# Shaping a minibinder against a ComFB protein

A lysine juts from a helix of the late competence development ComFB family protein from Oxynema, its charged tip on a long, greasy stalk. It lies between a hydrophobic patch of isoleucine and leucine and a more polar stretch bearing a histidine and an arginine. This surface is the target of a 73-residue minibinder.

Target sequence: MMNTRIINLTEPFVAEEIEKILETYPFHPYQQVFAHPELRQKLMAHVLSRIPNQYAVVKTPESCHIAMEKIHASIALQLDVKAAIHQGIRQLFELNADWAVGHIPSPDEPSYAASSWFG

Starting binder sequence: SRKKNYKKLKEELEKFLKEPVPPKFYYAMDVLEVFAEVDKDLAKLYEEYKKSNKPDPKEAEEIIKKVEKLIAQ

The two are predicted to dock like this:
């Protein structure tokens, strides 16, 4: 019998949602910026600090899967997480715009300029 | 109830009207996806806009107008 563990159910759910949401954003510059581990970790921290965290005591990996199904069923939690992710992407991108430019490998790409997207 | 869901969806979409592009459309589609799982009319609306490869900010406002019509029914 495996030992019981306390796990944070919210963190893996948020990680999953971040991946899904970033896939809907333009690859350049958003996916490229948040491919950097430091910025991805800051996004995770931004979200986790703004939503209620849920924990479970689990005995097996299979019981962890069942506990996660309950999180996926919560519309209110899904909306809170999604809002925090989109807001975090905007805030972190705005605060790190100069850093992001230095870490994006094509400084001559016109898609970086404001004319590459519509507001 | 369906009207409760439509009103909640409208509230979330309106948060986006105050946001700059790009989150205005991407948040709208993400929120619509959640409600599409529980409402067939919203599922049809989601599929209509999901086919767009390069969403236009005007489409986010169009989605809100269509949800307002569903609320009025």

All structures and outcomes here come from computation, so they are plausible predictions that no experiment has checked.

At the start, the binder's second helix makes most of the contacts. Its Pro22 and Tyr26 sit near the target's Tyr25, its Tyr27 and Asp30 meet the target's His86, and its Val31, Val34 and Phe35 cover the target's Leu79. Binder Asp30 also pairs with that central lysine, Lys82, and binder Glu19 reaches from a loop to the target's Arg90.

Each trial mutates the binder and is compared with the parent sequence, the best design up to that point.

## Trial 1: Phe35Tyr

Predicted binding of the target deteriorates after Phe35Tyr. In the parent sequence, the phenylalanine on the second helix rests against the target's Ile75 and Leu79. Tyrosine adds only a hydroxyl, yet the variant cannot be placed reliably on the target. The polar group may be hard to accommodate in this version of the interface, but there are no new contacts to test that idea against. The starting design remains the parent sequence.

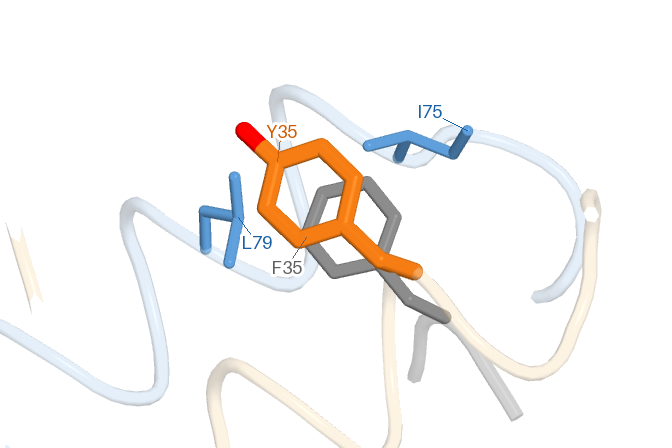
Phe35Tyr beside the target's Ile75 and Leu79, with the old side chain in gray, the new one in orange and target residues in blue. The close-ups each come from a single predicted structure, whose polar contacts are dashed; the description keeps to bonds found in a majority of the models.

## Trial 2: Glu12Asp and Tyr27Arg

Together, Glu12Asp and Tyr27Arg are predicted to be detrimental to binding. Glu12, on the binder's first helix, leans on the target's Leu79, while Tyr27 covers the target's Ala83 and His86. One mutation shortens a side chain and the other trades a ring for a positive charge. No dependable binding arrangement emerges, and this trial alone cannot divide the blame. Both are dropped.

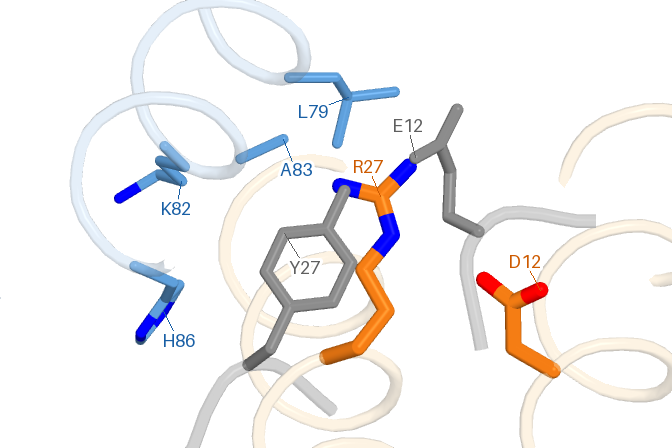
Tyr27Arg and Glu12Asp with the target's Leu79, Lys82, Ala83 and His86.

## Trial 3: Tyr26Trp

Engagement of the target by the Tyr26Trp variant is expected to persist largely unchanged. Tryptophan lies against the target's Thr24, Tyr25 and Pro26, just as tyrosine does, while the binder's Phe16 loses touch with the target's His86. The larger ring apparently fits but finds nothing extra to hold, and Tyr26 stays.

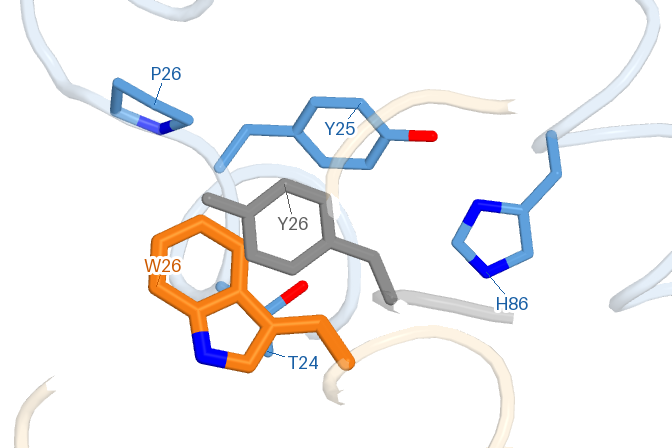
Tyr26Trp with the target's Thr24, Tyr25, Pro26 and His86.

## Trial 4: Tyr27Arg

Modelled binding deteriorates after Tyr27Arg alone. The tyrosine's contacts with the target's Ala83 and His86 give way to an uncertain placement of the whole binder, so this mutation does harm even without Glu12Asp. A flat ring probably suits the surface over the small alanine better than a flexible cation does, especially with the target's Lys82 and Arg90 nearby. Tyr27 is retained.

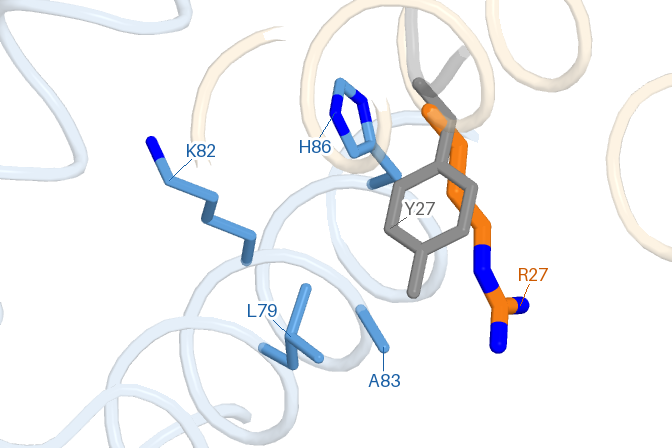
Tyr27Arg with the target's Leu79, Lys82, Ala83 and His86.

## Trial 5: Asp30Ser and Glu37Gln

Applied to this binder, Asp30Ser and Glu37Gln are predicted to be beneficial. Asp30 touches the target's Ile21 and forms a salt bridge with Lys82 and a hydrogen bond with His86. Serine gives up Ile21 and the salt bridge, but nestles against Lys82 and His86 and keeps the hydrogen bond. Farther along the helix, Glu37 has no lasting partner, whereas Gln37 hydrogen-bonds to the target's Gln78.

The gain could come from the new bond, from the lower cost of burying serine rather than aspartate, or from both. The two mutations are carried forward as the new parent sequence.

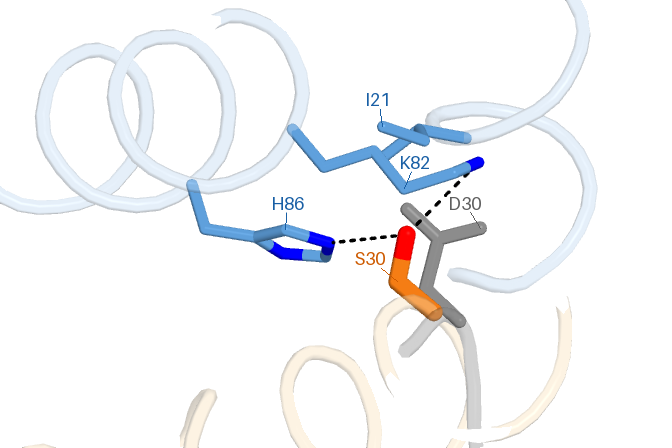
Asp30Ser with the target's Ile21, Lys82 and His86.

## Trial 6: Glu19Lys and Pro20Ala

With Glu19Lys and Pro20Ala, predicted engagement of the target wanes. In the parent's loop, Glu19 forms a salt bridge with the target's Arg90 and Pro20 just grazes it. The variant settles into no trustworthy position. Reversing the charge could turn attraction into repulsion, and removing proline could loosen the loop, but the effects cannot be separated. Neither mutation is kept.

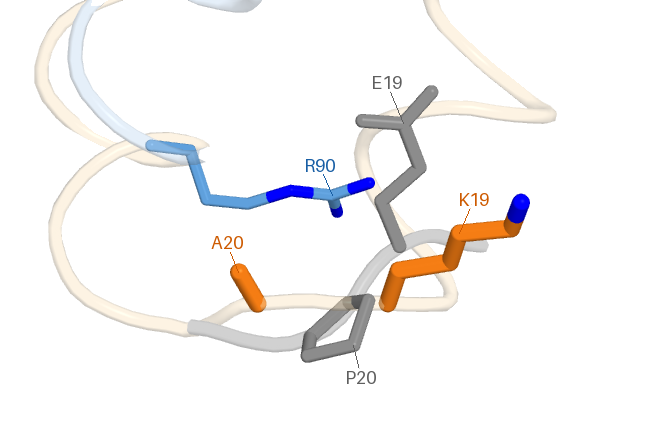
Glu19Lys and Pro20Ala near the target's Arg90.

## Trial 7: Val38Leu

Computed binding remains comparable after Val38Leu. The valine only brushes the target's Ile75, and the longer leucine makes no consistent contact at all. The binder's Lys8 also slips off the target's Leu79. Position 38 seems to lie at the rim, where extra bulk buys little, and the parent sequence keeps valine.

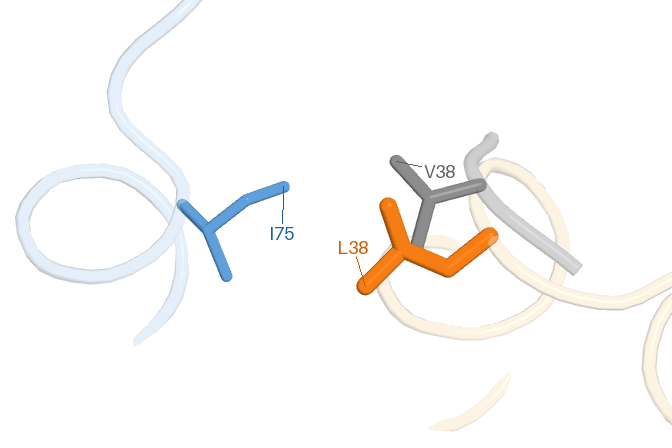
Val38Leu near the target's Ile75.

## Trial 8: Phe35Tyr

In the parent sequence carrying Ser30 and Gln37, Phe35Tyr is predicted to be highly beneficial. Phenylalanine touches the target's Ile75 and Leu79, while tyrosine keeps only Leu79. Elsewhere, binder Tyr27 gains contact with the target's Lys82, and binder Lys24 approaches the like-charged Arg90. The binder's Lys8 leaves Leu79, its Tyr26 leaves Thr24, and its Ser30 sits less snugly against His86.

These contacts do not readily explain so large a gain. The same mutation hurts in trial 1, so its value evidently depends on the changes at positions 30 and 37, perhaps through a subtly different seating of the helix. Tyr35 joins the parent sequence.

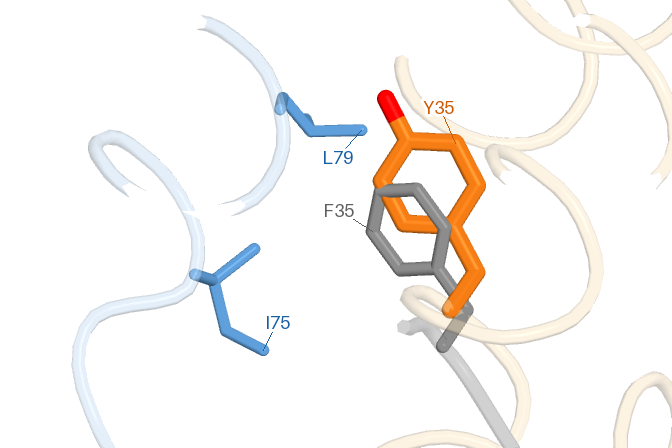
Phe35Tyr with the target's Ile75 and Leu79.

## Trial 9: Glu33Val

Engagement by the Glu33Val variant is predicted to wane sharply. In the parent sequence, Glu33 on the second helix forms a salt bridge with the target's Lys82. Valine cannot pair with that charge, and the model no longer finds a convincing complex. With Asp30 gone, Glu33 is probably the lysine's essential counter-charge, and it stays.

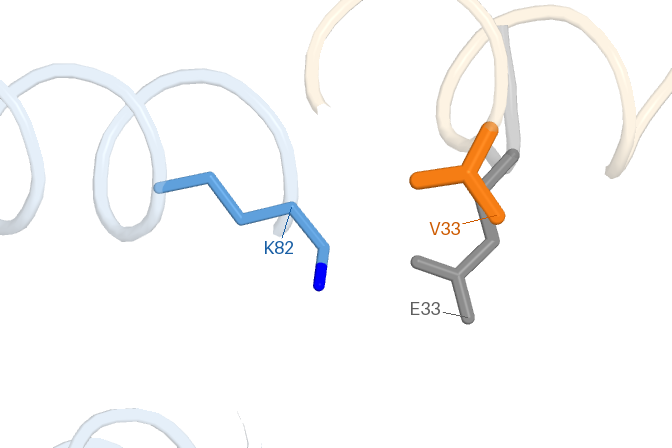
Glu33Val near the target's Lys82, with the variant laid onto the earlier design's pose.

## Trial 10: Pro23Leu and Tyr26Val

Predicted binding deteriorates greatly after Pro23Leu and Tyr26Val. Pro23 rests on the target's Arg90, but leucine lies against the target's Tyr25 and Pro26 instead. Val26 touches Thr24 and Tyr25, losing the tyrosine's contact with Pro26.

The binder shifts. Its Pro20 gains contact and a backbone hydrogen bond with Arg90, but its Glu19 loses the salt bridge there and its Tyr27 leaves Lys82. The rigid proline and broad ring may jointly seat this end of the helix. Both mutations are discarded.

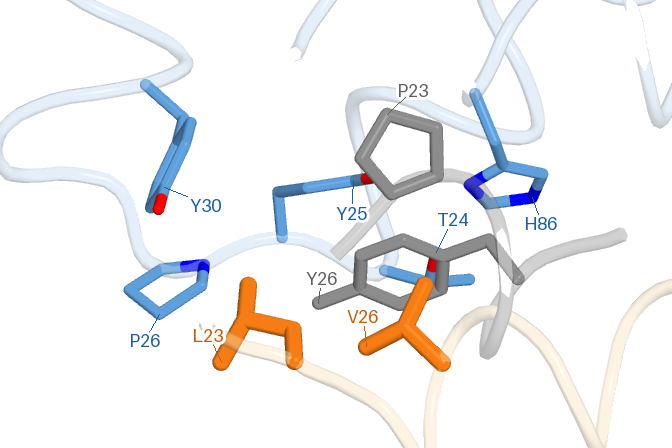
Pro23Leu and Tyr26Val with the target's Thr24, Tyr25, Pro26, Tyr30 and His86, the old binder laid onto the new pose.

## Trial 11: Tyr26Trp and Val34Leu

The combination of Tyr26Trp and Val34Leu is expected to be strongly detrimental. Trp26 keeps the target's Tyr25 and Pro26 and adds Tyr30, while Leu34 meets the same Ile75, Gln78, Leu79 and Lys82 as valine. Around it, however, binder Ser30 leaves Lys82, Gln37 loses its hydrogen bond to Gln78, and Val38 leaves Ile75.

The larger leucine may prop the helix away from the target. Tyr26Trp is neutral in trial 3, which casts suspicion on Leu34, although that comparison uses an earlier parent. Neither is adopted.

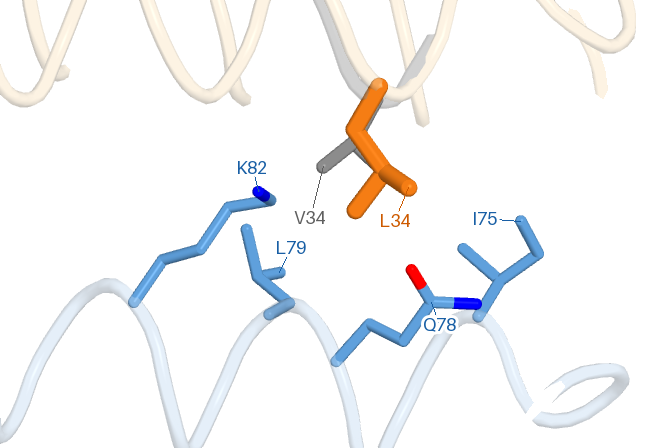
Val34Leu with the target's Ile75, Gln78, Leu79 and Lys82.

## Trial 12: Glu19Ala and Tyr26His

Modelled engagement falls steeply with Glu19Ala and Tyr26His. Alanine removes the charge that pairs with the target's Arg90, and histidine offers a smaller, more polar ring to the target's Tyr25 and Pro26. The binder's position becomes unresolved. Either change could be responsible, and the parent sequence stands.

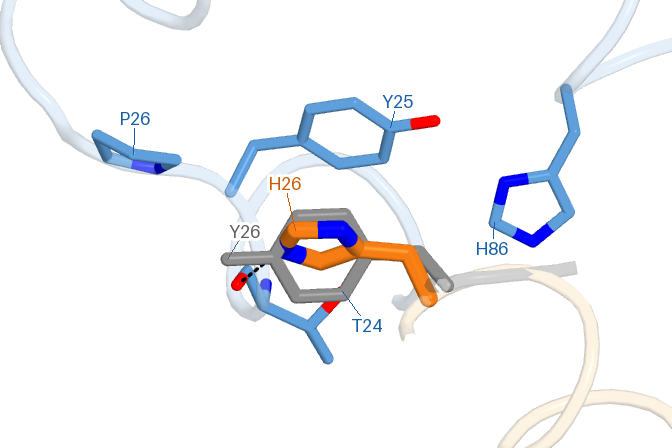
Tyr26His with the target's Thr24, Tyr25, Pro26 and His86.

## Trial 13: Tyr35Met

After Tyr35Met, computed binding deteriorates markedly. Tyrosine lies against the target's Leu79, but methionine finds no stable contact. Binder Tyr26 regains Thr24, while Val21 leaves Arg90 and Tyr27 leaves Lys82. Being hydrophobic is apparently not enough here, and a stiff ring may reach Leu79 in a way that a flexible chain does not. Tyr35 remains.

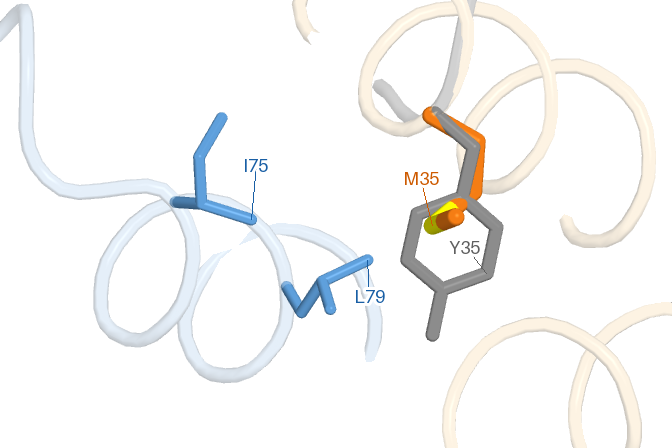
Tyr35Met with the target's Ile75 and Leu79.

## Trial 14: Tyr27Phe and Tyr35Gln

Tyr27Phe with Tyr35Gln is predicted to be detrimental to binding. Phe27 preserves the tyrosine's contacts with the target's Lys82, Ala83 and His86, whereas Gln35 fails to hold Leu79. That loss is the likelier cause, in line with the methionine result, though a role for the hydroxyl of Tyr27 cannot be excluded. Both tyrosines stay.

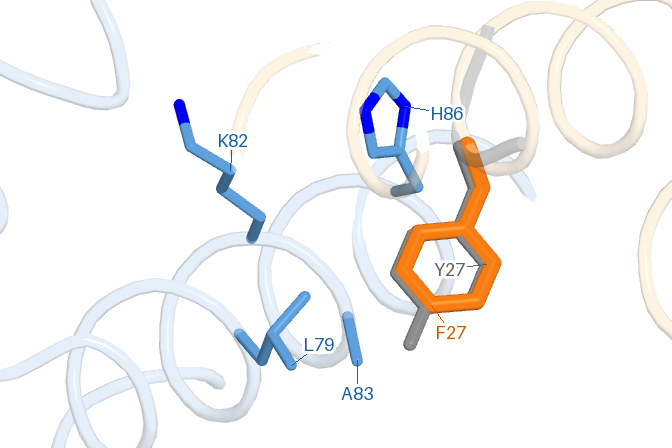
Tyr27Phe with the target's Leu79, Lys82, Ala83 and His86.

## Trial 15: Glu19Asp and Lys24Arg

Predicted engagement holds about steady with Glu19Asp and Lys24Arg. Asp19 forms the same salt bridge with the target's Arg90 as glutamate, and Arg24 remains near that like charge, as lysine does. Charge seems to matter more than exact shape at these positions. With no clear gain, the parent sequence is unchanged.

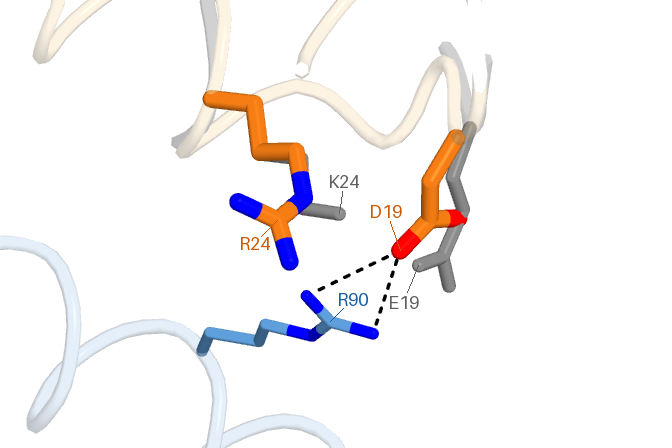
Glu19Asp and Lys24Arg near the target's Arg90.

## Trial 16: Glu33Leu

Binding is predicted to deteriorate severely after Glu33Leu. The acid that pairs with the target's Lys82 is gone, and the binder has no well-defined place on the target. Leucine is closer to glutamate in size than valine is and suits helices better, so the shared result points to the missing charge. Glu33 is kept.

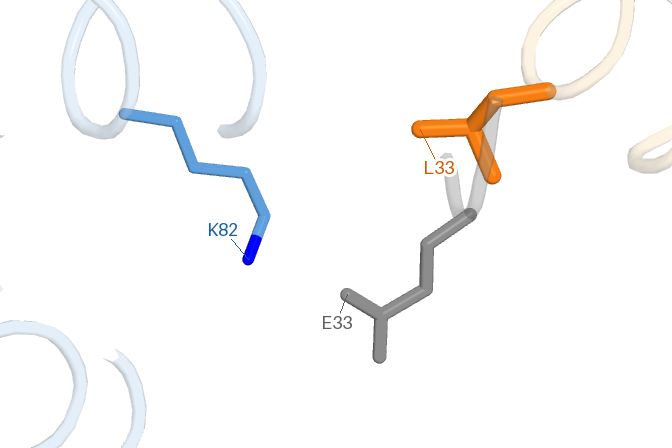
Glu33Leu near the target's Lys82, with the variant laid onto the earlier design's pose.

## Trial 17: Glu19Asn and Pro23Leu

Applied together, Glu19Asn and Pro23Leu are expected to be very detrimental. Neutral Asn19 loses the salt bridge with the target's Arg90 and finds no replacement. Leu23 keeps the proline's contact with Arg90 and adds Tyr25, but binder Val21 and Lys24 move away from the arginine. The result fits a need for an acid at position 19, although the lost proline may also contribute. Both mutations are set aside.

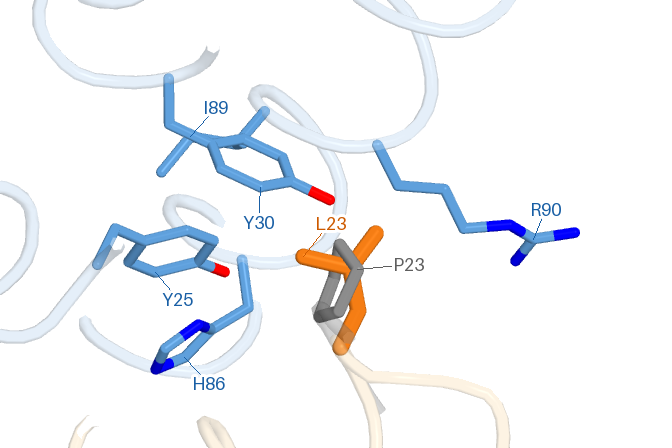
Pro23Leu with the target's Tyr25, Tyr30, His86, Ile89 and Arg90.

## Trial 18: Pro22His and Tyr26Lys

Computed engagement by the Pro22His and Tyr26Lys variant wanes drastically. Pro22 sits against the target's Tyr30, and Tyr26 against its Tyr25 and Pro26. In the variant, the binder adopts a different pose, with His22 lacking a regular partner and Lys26 touching the target's Phe118. These polar replacements probably match the ring-rich patch poorly, and neither is carried forward.

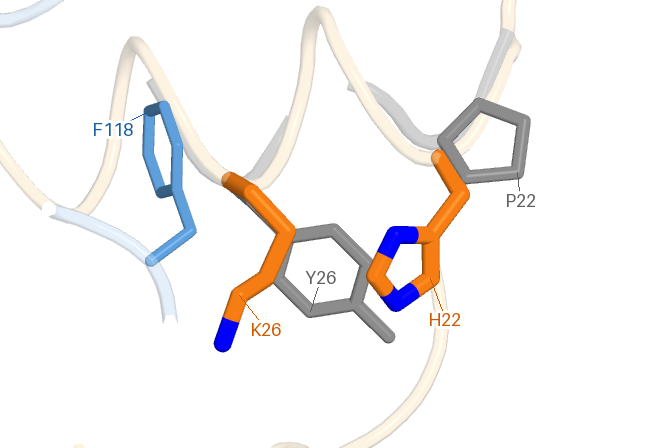
Tyr26Lys and Pro22His with the target's Phe118, the old binder laid onto the new pose.

## Trial 19: Lys24Asp and Tyr35Leu

Predicted binding deteriorates substantially after Lys24Asp and Tyr35Leu. Asp24 turns a like-charge encounter with the target's Arg90 into a salt bridge, but the binder shifts, and its Glu19 and Val21 lose their hold on that arginine. Leu35, like methionine and glutamine, does not maintain contact with the target's Leu79. The new salt bridge seems merely to replace an old one while the ring's support is lost, though neither mutation is tested alone. The parent sequence stands.

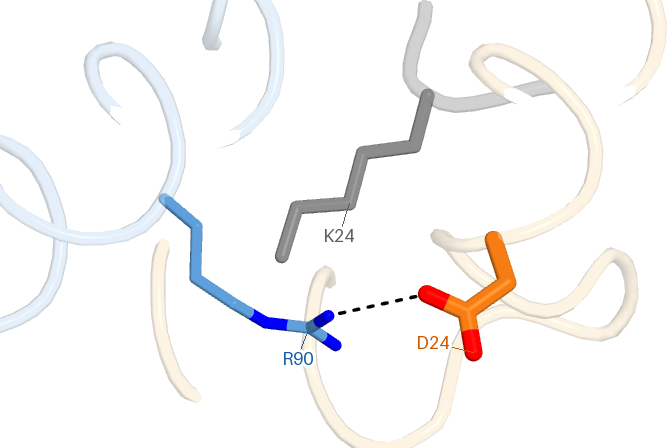
Lys24Asp near the target's Arg90, with the old binder laid onto the new pose.

## The best design

The best design comes from trial 8 and carries Asp30Ser, Phe35Tyr and Glu37Gln. It is predicted to bind far better than the starting design, with a confidently modelled interface.

Final binder sequence: SRKKNYKKLKEELEKFLKEPVPPKFYYAMSVLEVYAQVDKDLAKLYEEYKKSNKPDPKEAEEIIKKVEKLIAQ

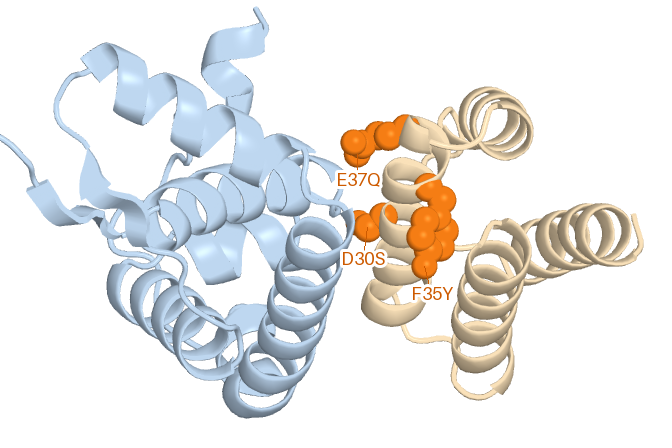
The whole final complex, with the target in pale blue, the binder in pale orange and the side chains that differ from the start as orange spheres.

## What this target wants

The predictions favor a helix laid along the target's surface from Ile75 to Arg90, with acids facing its positive charges. Binder Glu33 pairs with Lys82, and hydrophobic replacements there are very costly. Glutamate or aspartate at position 19 pairs with Arg90, and every variant lacking that acid fares worse, though always alongside another mutation.

Aromatic rings are favored at binder position 26, against the target's Tyr25 and Pro26; at 27, over Lys82, Ala83 and His86; and at 35, against Leu79. Tyrosine serves at each, but at 35 it beats phenylalanine only once Ser30 and Gln37 are present. That neutral pair supplies hydrogen bonds to the target's His86 and Gln78. Compact valines at 31 and 34 cover the hydrophobic patch, while prolines at 22 and 23 meet the target's Tyr30 and Arg90.

The predictions argue against arginine at 27 and non-aromatic side chains at 35. Less directly, they discourage extra bulk at 34, small or polar residues at 26, and replacing those prolines. A new contact appears to be worth little if it unseats the ones around it.